# Antibody Fv design against an archaeal elongation factor Tu-type domain

Target, an archaeal elongation factor Tu-type domain-containing protein: MVYPGRLLYLKDHTFRAKGPAIVGMRVVAGRVHIGQRIMKLDGTPVGQIKSLRTRDSEDVKQGVEGDELAVAVRGPTVGRHIEELDEFYVDVPESHAKRLKNIELDSKEQEILDELIKLHRKENHFWGR

Starting antibody Fv: VH: QVQLVQSGAEVKKPGSSVKVSCKASGYDFDLHHIHWVRQAPGQGLEWIGWIAPLDGKTEYNEKFKGKATITADESTNTAYMELSSLRSEDTAVYYCARRDPGGGLDYWGQGTLVTVSS VL: DIQMTQSPSTLSASVGDRVTITCRSSQSLLLSDGENYLEWYQQKPGKAPKLLIYKASNLESGVPARFSGSGSGTEFTLTISSLQPDDFATYYCFQTAQKPHTFGQGTKVEVK

Predicted complex (target, then binder):
Amino acid sequence: MVYPGRLLYLKDHTFRAKGPAIVGMRVVAGRVHIGQRIMKLDGTPVGQIKSLRTRDSEDVKQGVEGDELAVAVRGPTVGRHIEELDEFYVDVPESHAKRLKNIELDSKEQEILDELIKLHRKENHFWGR
Amino acid sequence: QVQLVQSGAEVKKPGSSVKVSCKASGYDFDLHHIHWVRQAPGQGLEWIGWIAPLDGKTEYNEKFKGKATITADESTNTAYMELSSLRSEDTAVYYCARRDPGGGLDYWGQGTLVTVSS
Amino acid sequence: DIQMTQSPSTLSASVGDRVTITCRSSQSLLLSDGENYLEWYQQKPGKAPKLLIYKASNLESGVPARFSGSGSGTEFTLTISSLQPDDFATYYCFQTAQKPHTFGQGTKVEVK
């Protein structure tokens, strides 16, 4: 199950600009997991999370609110597609968004899910129904 | 535990070049920037630039573009700064320092005195 | 370029004094994340600088609690609440809000 998440690209946390981009992010709400896709807050696709690493250089599969992680993202180039202080949503797949409607989410997770549905419905009016 | 050890003092003639090394240990070299800072005799501190060791990306103070070349070798955890076309004005102590992400320059090398004299 | 101006340039003080050093920037150091990108460093003769304060007001680990930083935007202050013998040194502010990153000219704190 892919849950909602919101990430902040931290200043002075650019470790590799591309191939994949490796940057420091804070999980500002919800959660993030390896393999998930992320998008900008306006719905622009960014890329796929390939790895998450803690400050102690330990590989982890998931991040939760408050965590600061080195995030490897395949797809974007720093300076072209993403910049420091950008924020992102975890892009929840449509089938998971449908199932999440029947699950109690915290208020921040629910807010993210509502925004994701709104953004996707700009292209598909019935998305997540 | 975290340590930055720089190469020894150098005495150089005008027009030559010098390469200062900065060997890092005790932390994840690839997830920290290395900054270079200089201090001329009796003067204050001046920022030269930084490097991200993982992909070699650099940023320079424009004043030092063409003068300084910053590199890193992640296989040896060593950053380098080469100064070219040395002039007497380049006489200074050159420091490397680690950038703590979200913090400051928390660990510094001991400094390398480069003296340029005829 | 952001110019950083410290005052005073030299300060004579005695052990136990409250010491205040001011740093002014030509442009705001406050970025959209709500943080001020201003750091304070201490340097003794023949030694590398030592980080005291980052993001204007955060005390670096291992730095004595008598050191504090304050300010926002274009004006910042380093305060030593009760000067100790170990605190006679030169102090620099440093901004990382904009490239090139720039130091203040330094403030020497010396024995009265």
């Amino acid at each position: 199950m892919v849950y909602p998440g919101r990430l902040l690209y931290l200043k002075d946390h650019t470790f590799r600009a591309k191939g994949p981009a490796i940057v420091g992010m804070r999980v500002v709400a919800g959660r993030v997991h390896i393999g998930q896709r992320i998008m900008k807050l306006d719905g622009t696709p960014v890329g796929q999370i390939k790895s998450l690493r803690t400050r102690d250089s330990e590989d982890v599969k998931q991040g939760v609110e408050g965590d600061e992680l080195a995030v490897a993202v395949r797809g974007p180039t720093v300076g072209r597609h993403i910049e420091e202080l950008d924020e992102f949503y975890v892009d929840v797949p449509e089938s998971h968004a449908k199932r999440l409607k029947n699950i109690e989410l915290d208020s921040k997770e629910q807010e993210i899910l509502d925004e994701l549905i709104k953004l996707h419905r700009k292209e598909n009016h019935f998305w997540g129904r | 535990q975290v340590q930055l050890v720089q190469s020894g003092a150098e005495v150089k003639k005008p027009g030559s070049s010098v390469k200062v090394s900065c060997k890092a240990s005790g932390y994840d070299f690839d997830l920290h920037h290395i900054h270079w800072v200089r201090q001329a005799p009796g003067q204050g501190l001046e920022w030269i630039g930084w490097i991200a060791p993982l992909d070699g990306k650099t940023e320079y103070n424009e004043k030092f573009k063409g003068k300084a070349t910053i590199t890193a070798d992640e296989s040896t955890n060593t950053a380098y700064m080469e100064l070219s076309s040395l002039r007497s004005e380049d006489t200074a102590v050159y420091y490397c320092a680690r950038r703590d992400p979200g913090g400051g320059l928390d660990y510094w090398g001991q400094g390398t005195l480069v003296t340029v004299s005829s | 370029d952001i110019q950083m101006t410290q005052s005073p340039s030299t300060l004579s003080a005695s052990v136990g004094d409250r010491v205040t050093i001011t740093c002014r920037s030509s442009q705001s150091l406050l970025l959209s994340d709500g943080e001020n990108y201003l750091e304070w460093y201490q340097q003794k003769p023949g030694k590398a600088p030592k980080l005291l304060i980052y993001k204007a007001s955060n005390l670096e680990s291992g730095v004595p609690a008598r050191f504090s930083g304050s300010g926002s935007g274009t004006e910042f202050t380093l305060t030593i609440s009760s000067l100790q013998p170990d605190d006679f040194a030169t102090y620099y502010c440093f901004q990382t809000a904009q490239k090139p990153h720039t130091f203040g000219q330094g403030t020497k704190v010396e024995v009265k």

The site comprised two target loop stretches, K11 to A17 and T54 to S57, along with strand residues including I22, R26, E68 to A70 and L85. Numbering runs sequentially along each chain, without an antibody scheme. All structures and binding outcomes came from computation rather than experiment.

## 1. Light-chain T96Y

The light-chain T96Y variant was predicted to bind about as well as the starting design. This CDR-L3 position hydrogen-bonded to target K11 through its backbone, a bond that tyrosine preserved. The ring added contact with target D12 to no evident benefit, so threonine stayed.

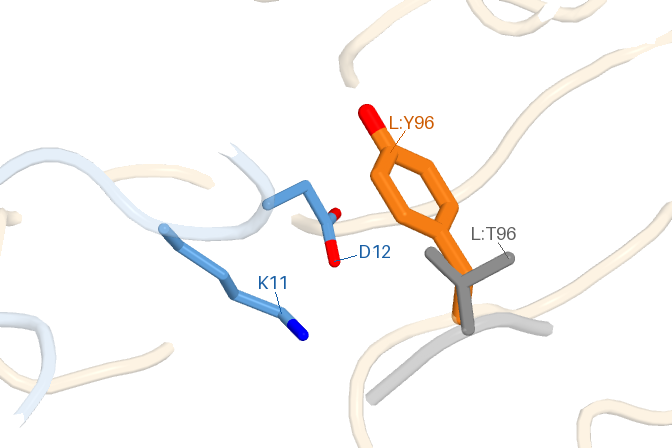
Light-chain T96Y beside target K11 and D12, with the old side chain gray, the new one orange and target residues blue. The close-ups each come from a single predicted structure, whose polar contacts are dashed; a bond that most other predictions lack is treated as absent in the text.

## 2. Heavy-chain H33S

Compared with the current lead, still the starting design, heavy-chain H33S showed a large loss of predicted affinity. The CDR-H1 histidine had hydrogen-bonded to the backbone of target T14, and the variant could not be placed reliably. Serine can form hydrogen bonds too, but was probably too short for this one.

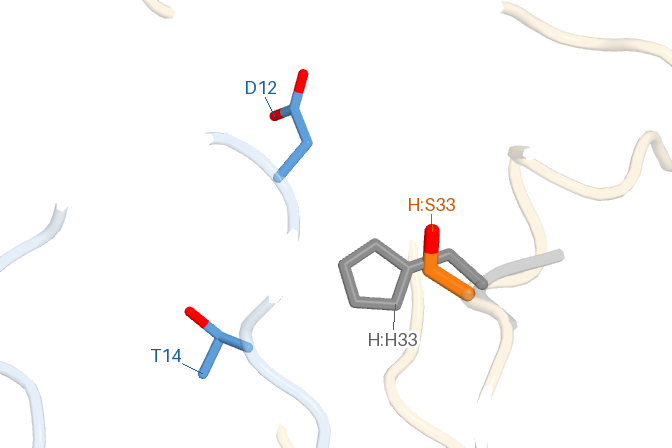
Heavy-chain H33S with target D12 and T14.

## 3. Heavy-chain D55L

When heavy-chain D55L was introduced, modelled binding declined sharply. In CDR-H2, the aspartate had lain against target R16 and hydrogen-bonded to the backbone of target A17. No dependable bound structure emerged with leucine, which offers neither a hydrogen-bonding side chain nor a charge to complement arginine.

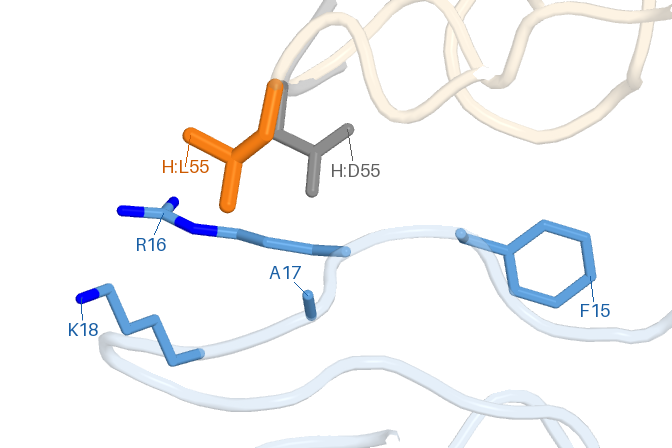
Heavy-chain D55L with target F15, R16, A17 and K18.

## 4. Heavy-chain L31D and P101G, light-chain S32T

In silico, combining heavy-chain L31D and P101G with light-chain S32T took affinity far below the current lead's. Heavy-chain L31 in CDR-H1 had contacted target F15 and A70, and P101 in CDR-H3 had met target H13 and F15. Light-chain S32 in CDR-L1 had only grazed target L85. The variant's placement was uncertain. Losing two nonpolar side chains around F15 was a plausible cause, though no replacement was tested alone.

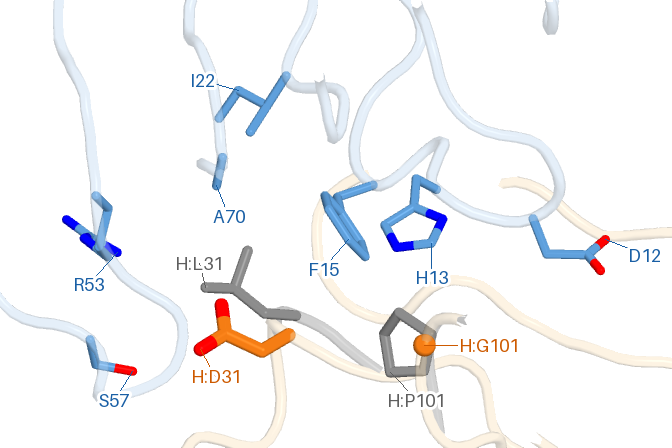
Heavy-chain P101G and L31D, laid onto the earlier design's pose, with target D12, H13, F15, I22, R53, S57 and A70.

## 5. Heavy-chain D55N

The heavy-chain D55N variant was predicted to be a far worse binder than the current lead, and yielded no trustworthy complex. Asparagine has nearly the shape of aspartate and still forms hydrogen bonds, but is neutral. This suggested that the carboxylate itself mattered beside target R16 and the A17 backbone.

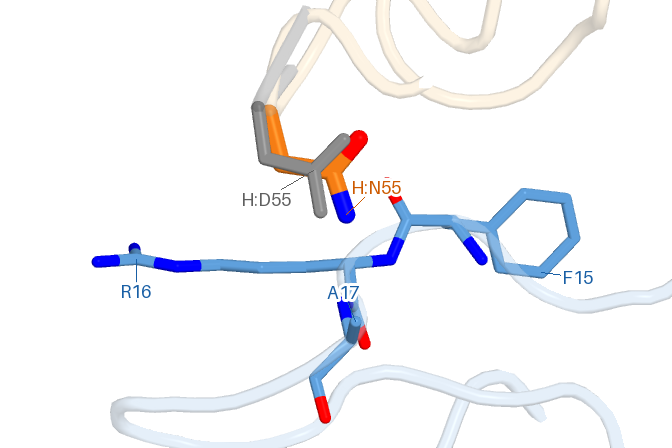
Heavy-chain D55N, laid onto the earlier design's pose, with target F15, R16 and A17.

## 6. Light-chain D33I

Relative to the current lead, light-chain D33I brought a large drop in computed affinity. The CDR-L1 aspartate had rested against target L85. Isoleucine might seem a natural partner for leucine, yet the variant had no well-defined binding mode. The contacts did not explain this result.

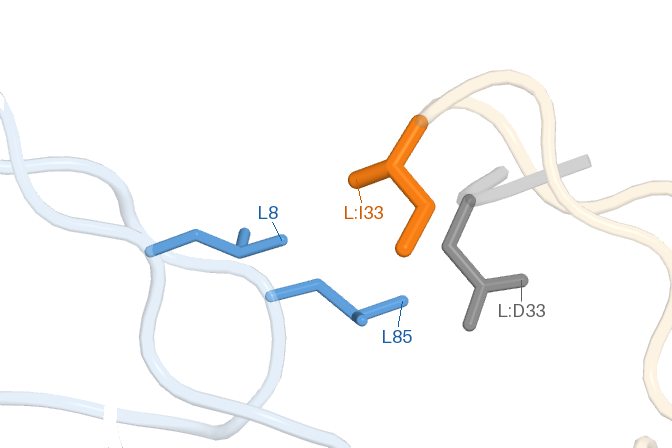
Light-chain D33I with target L8 and L85.

## 7. Heavy-chain L31S, light-chain Y37D and A97E

With heavy-chain L31S and light-chain Y37D and A97E introduced together, predicted binding fell steeply. Heavy-chain L31 had covered target F15 and A70. Light-chain Y37 in CDR-L1 had leaned on target K11, which A97 in CDR-L3 only brushed. Although two acids near a lysine might look attractive, no reliable complex resulted. Lost leucine and tyrosine packing may have outweighed any attraction, but the effects could not be separated.

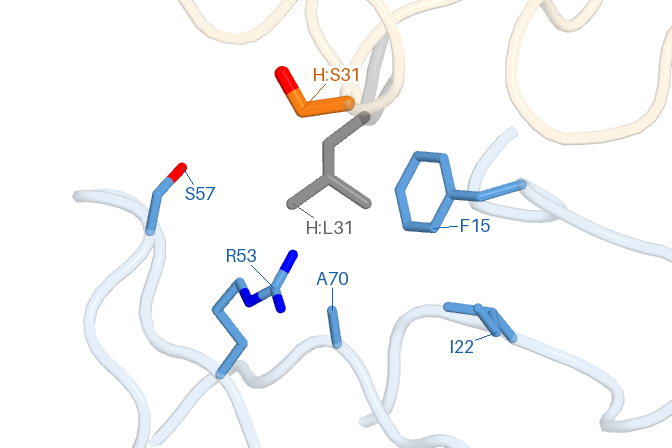
Heavy-chain L31S, laid onto the earlier design's pose, with target F15, I22, R53, S57 and A70.

## 8. Heavy-chain H32S, L54G and D100K

In silico, the variant with heavy-chain H32S, L54G and D100K declined greatly in affinity. CDR-H1 position 32 touched target F15 only lightly with either residue. In CDR-H2, L54 had packed against target F15 and R16, which glycine scarcely reached. In CDR-H3, D100 had formed a salt bridge with target R55, whereas lysine put a positive charge against it.

Heavy-chain P101 also lost target H13 and F15, and D28 lost its hydrogen bond to target S57. Heavy-chain H33 gained contact with target D12 and F15, and light-chain E35 formed a salt bridge with target R26. Repulsion and lost packing probably outweighed these gains, in unknown shares.

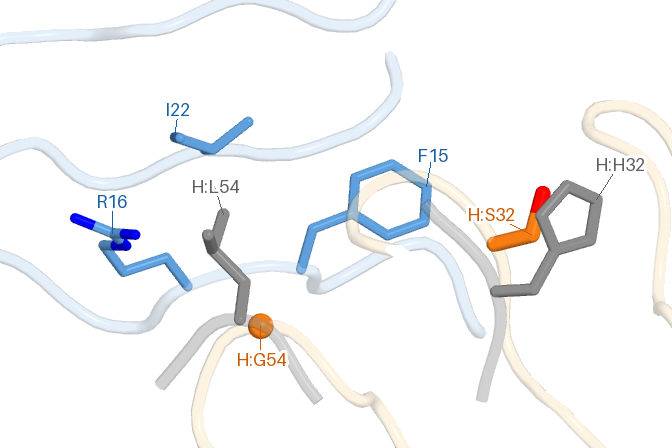
Heavy-chain L54G and H32S with target F15, R16 and I22.

## 9. Heavy-chain L54M

The heavy-chain L54M variant was predicted to be a better binder than the current lead. Methionine kept leucine's contacts with target F15 and R16 and also reached target I22. Its longer, flexible side chain apparently covered more of this nonpolar patch, in keeping with the poor showing of the glycine-containing variant. It became the current lead.

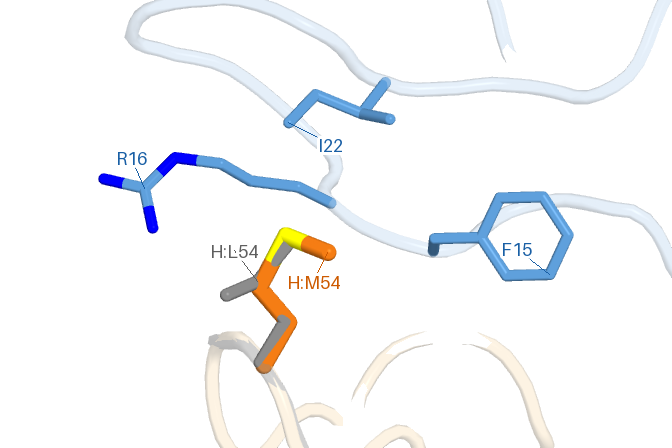
Heavy-chain L54M with target F15, R16 and I22.

## 10. Heavy-chain D55S

Against the new lead, heavy-chain D55S showed a loss of predicted affinity. Serine still met target R16, but hydrogen-bonded to the backbone of target F15 instead of A17. Heavy-chain H33, A52 and K57 gained contacts with target D12, F15 and T14, respectively, while M54 lost target R16 and P101 lost target F15. Every neutral residue tried here thus fared worse, again pointing to the carboxylate, and aspartate stayed.

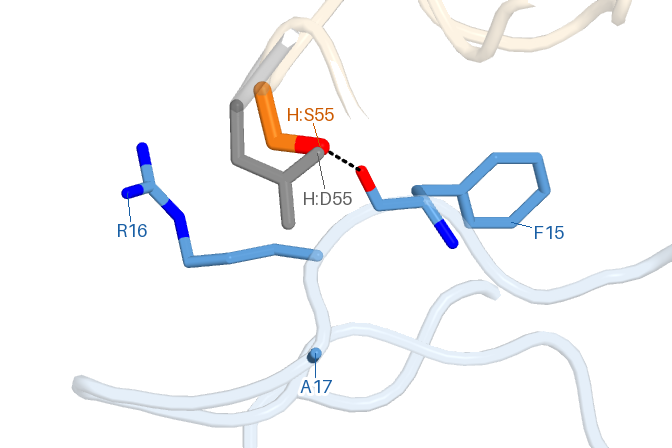
Heavy-chain D55S with target F15, R16 and A17.

## 11. Heavy-chain G102Y

When heavy-chain G102Y was introduced, modelled binding declined. The CDR-H3 glycine had only skimmed target H13, whereas tyrosine contacted target H13, R55 and E68, and heavy-chain R99 gained a salt bridge with target D12. These additions did not account for the decline. The loop may have needed glycine's backbone freedom, and the replacement was dropped.

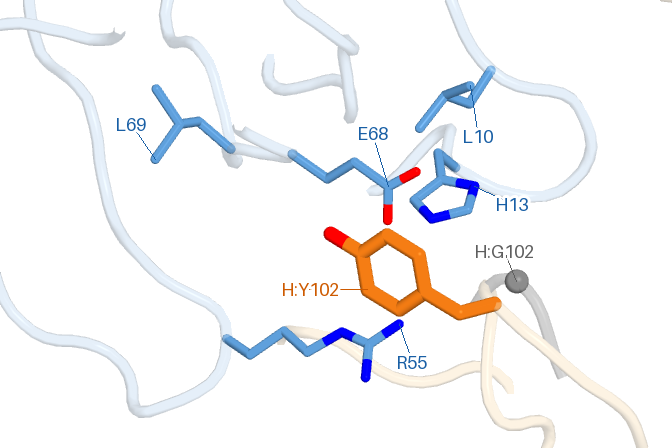
Heavy-chain G102Y with target L10, H13, R55, E68 and L69.

## 12. Heavy-chain P101W

In silico, the heavy-chain P101W variant's affinity improved over the current lead's. Proline had reached only target H13 and F15. Tryptophan kept both and extended to target T54, R55, E68, L69 and A70. Heavy-chain L31 also gained contact with target S57, and H33 with target D12. The broad indole ring probably filled space between the target's loops and strand that proline had left open. P101W joined L54M in the current lead.

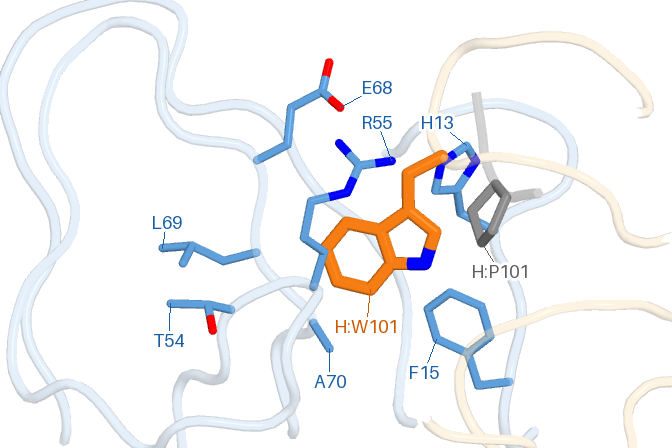
Heavy-chain P101W with target H13, F15, T54, R55, E68, L69 and A70.

## 13. Heavy-chain D28Y and L31H, light-chain L31D

The variant combining heavy-chain D28Y and L31H with light-chain L31D was predicted to bind far worse than the current lead. In CDR-H1, D28 had touched and hydrogen-bonded to target S57, and L31 had contacted target F15 and S57. Light-chain L31 in CDR-L1 had lain against target K11 and L85. The variant could not be positioned with confidence. Swapping both leucines for polar residues may have cost packing, though the bulky tyrosine could also have contributed.

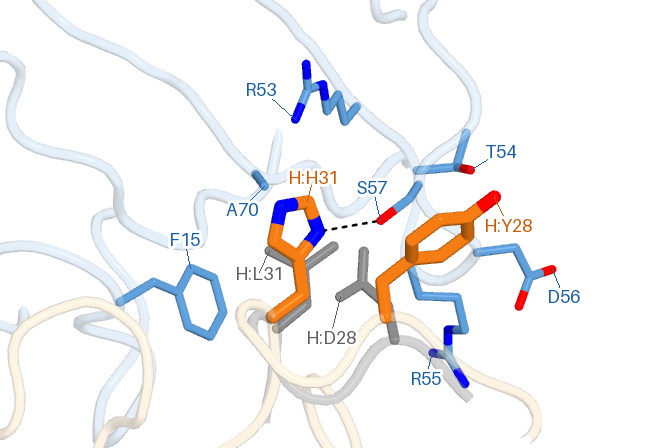
Heavy-chain L31H and D28Y with target F15, R53, T54, R55, D56, S57 and A70.

## 14. Heavy-chain D28T and R99Q, light-chain A97V

Compared with the current lead, the binder carrying heavy-chain D28T and R99Q with light-chain A97V gained predicted affinity. Heavy-chain T28 stayed against target S57 without aspartate's hydrogen bond. In CDR-H3, Q99 contacted target D12, where arginine had made no steady contact. Light-chain V97, like alanine, only grazed target K11.

Heavy-chain L31 gained contact with target R55. Heavy-chain W101 lost target T54 but formed a backbone hydrogen bond to target H13, while G102 lost its own. A subtle reseating of CDR-H3 may have helped, but no single replacement could be credited. All three were kept.

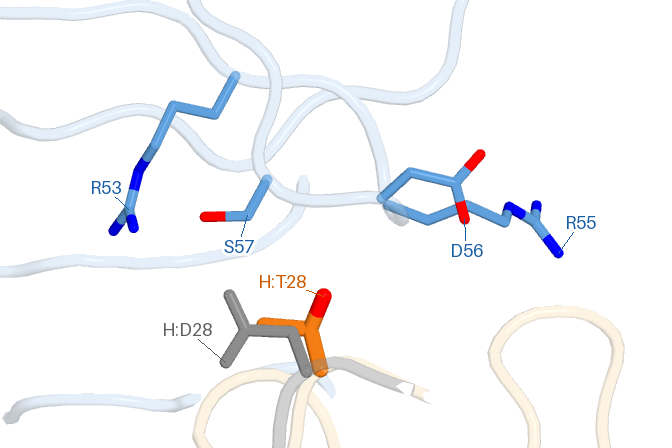
Heavy-chain D28T with target R53, R55, D56 and S57.

## The final design

The best design overall carried heavy-chain D28T, L54M, R99Q and P101W and light-chain A97V. It was predicted to bind far better than the start, with a confidently modelled interface.

Final sequence: VH: QVQLVQSGAEVKKPGSSVKVSCKASGYTFDLHHIHWVRQAPGQGLEWIGWIAPMDGKTEYNEKFKGKATITADESTNTAYMELSSLRSEDTAVYYCARQDWGGGLDYWGQGTLVTVSS VL: DIQMTQSPSTLSASVGDRVTITCRSSQSLLLSDGENYLEWYQQKPGKAPKLLIYKASNLESGVPARFSGSGSGTEFTLTISSLQPDDFATYYCFQTVQKPHTFGQGTKVEVK

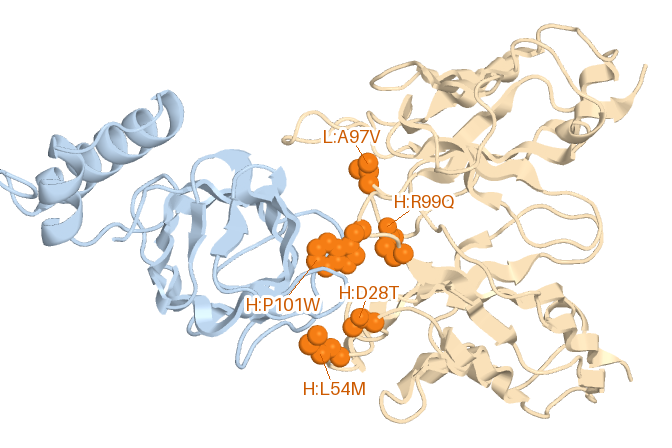
The whole final complex, with the target pale blue, the binder pale orange and side chains that differ from the start as orange spheres.

## What the target wants from a binder

The predictions favored nonpolar coverage around target F15: heavy-chain methionine at 54 reaching target I22, and tryptophan at 101 spanning target H13 to A70. Heavy-chain L31 also appeared worth keeping, though it was only replaced in combinations. Heavy-chain H33 and D55 seemed to anchor the target backbone at T14 and A17, with histidine preferred to serine and aspartate to every neutral alternative tried.

On the light chain, the models favored keeping D33 beside target L85 and, less certainly, L31 and Y37 against target K11. Light-chain position 96 bonded through its backbone and tolerated tyrosine. Heavy-chain T28 and Q99 and light-chain V97 were supported only as a set.

The predictions argued against tyrosine at heavy-chain 102 and, on combined evidence only, against glycine at heavy-chain 54 or 101 and a positive charge at heavy-chain 100 facing target R55. Added contacts alone did not ensure better predicted binding.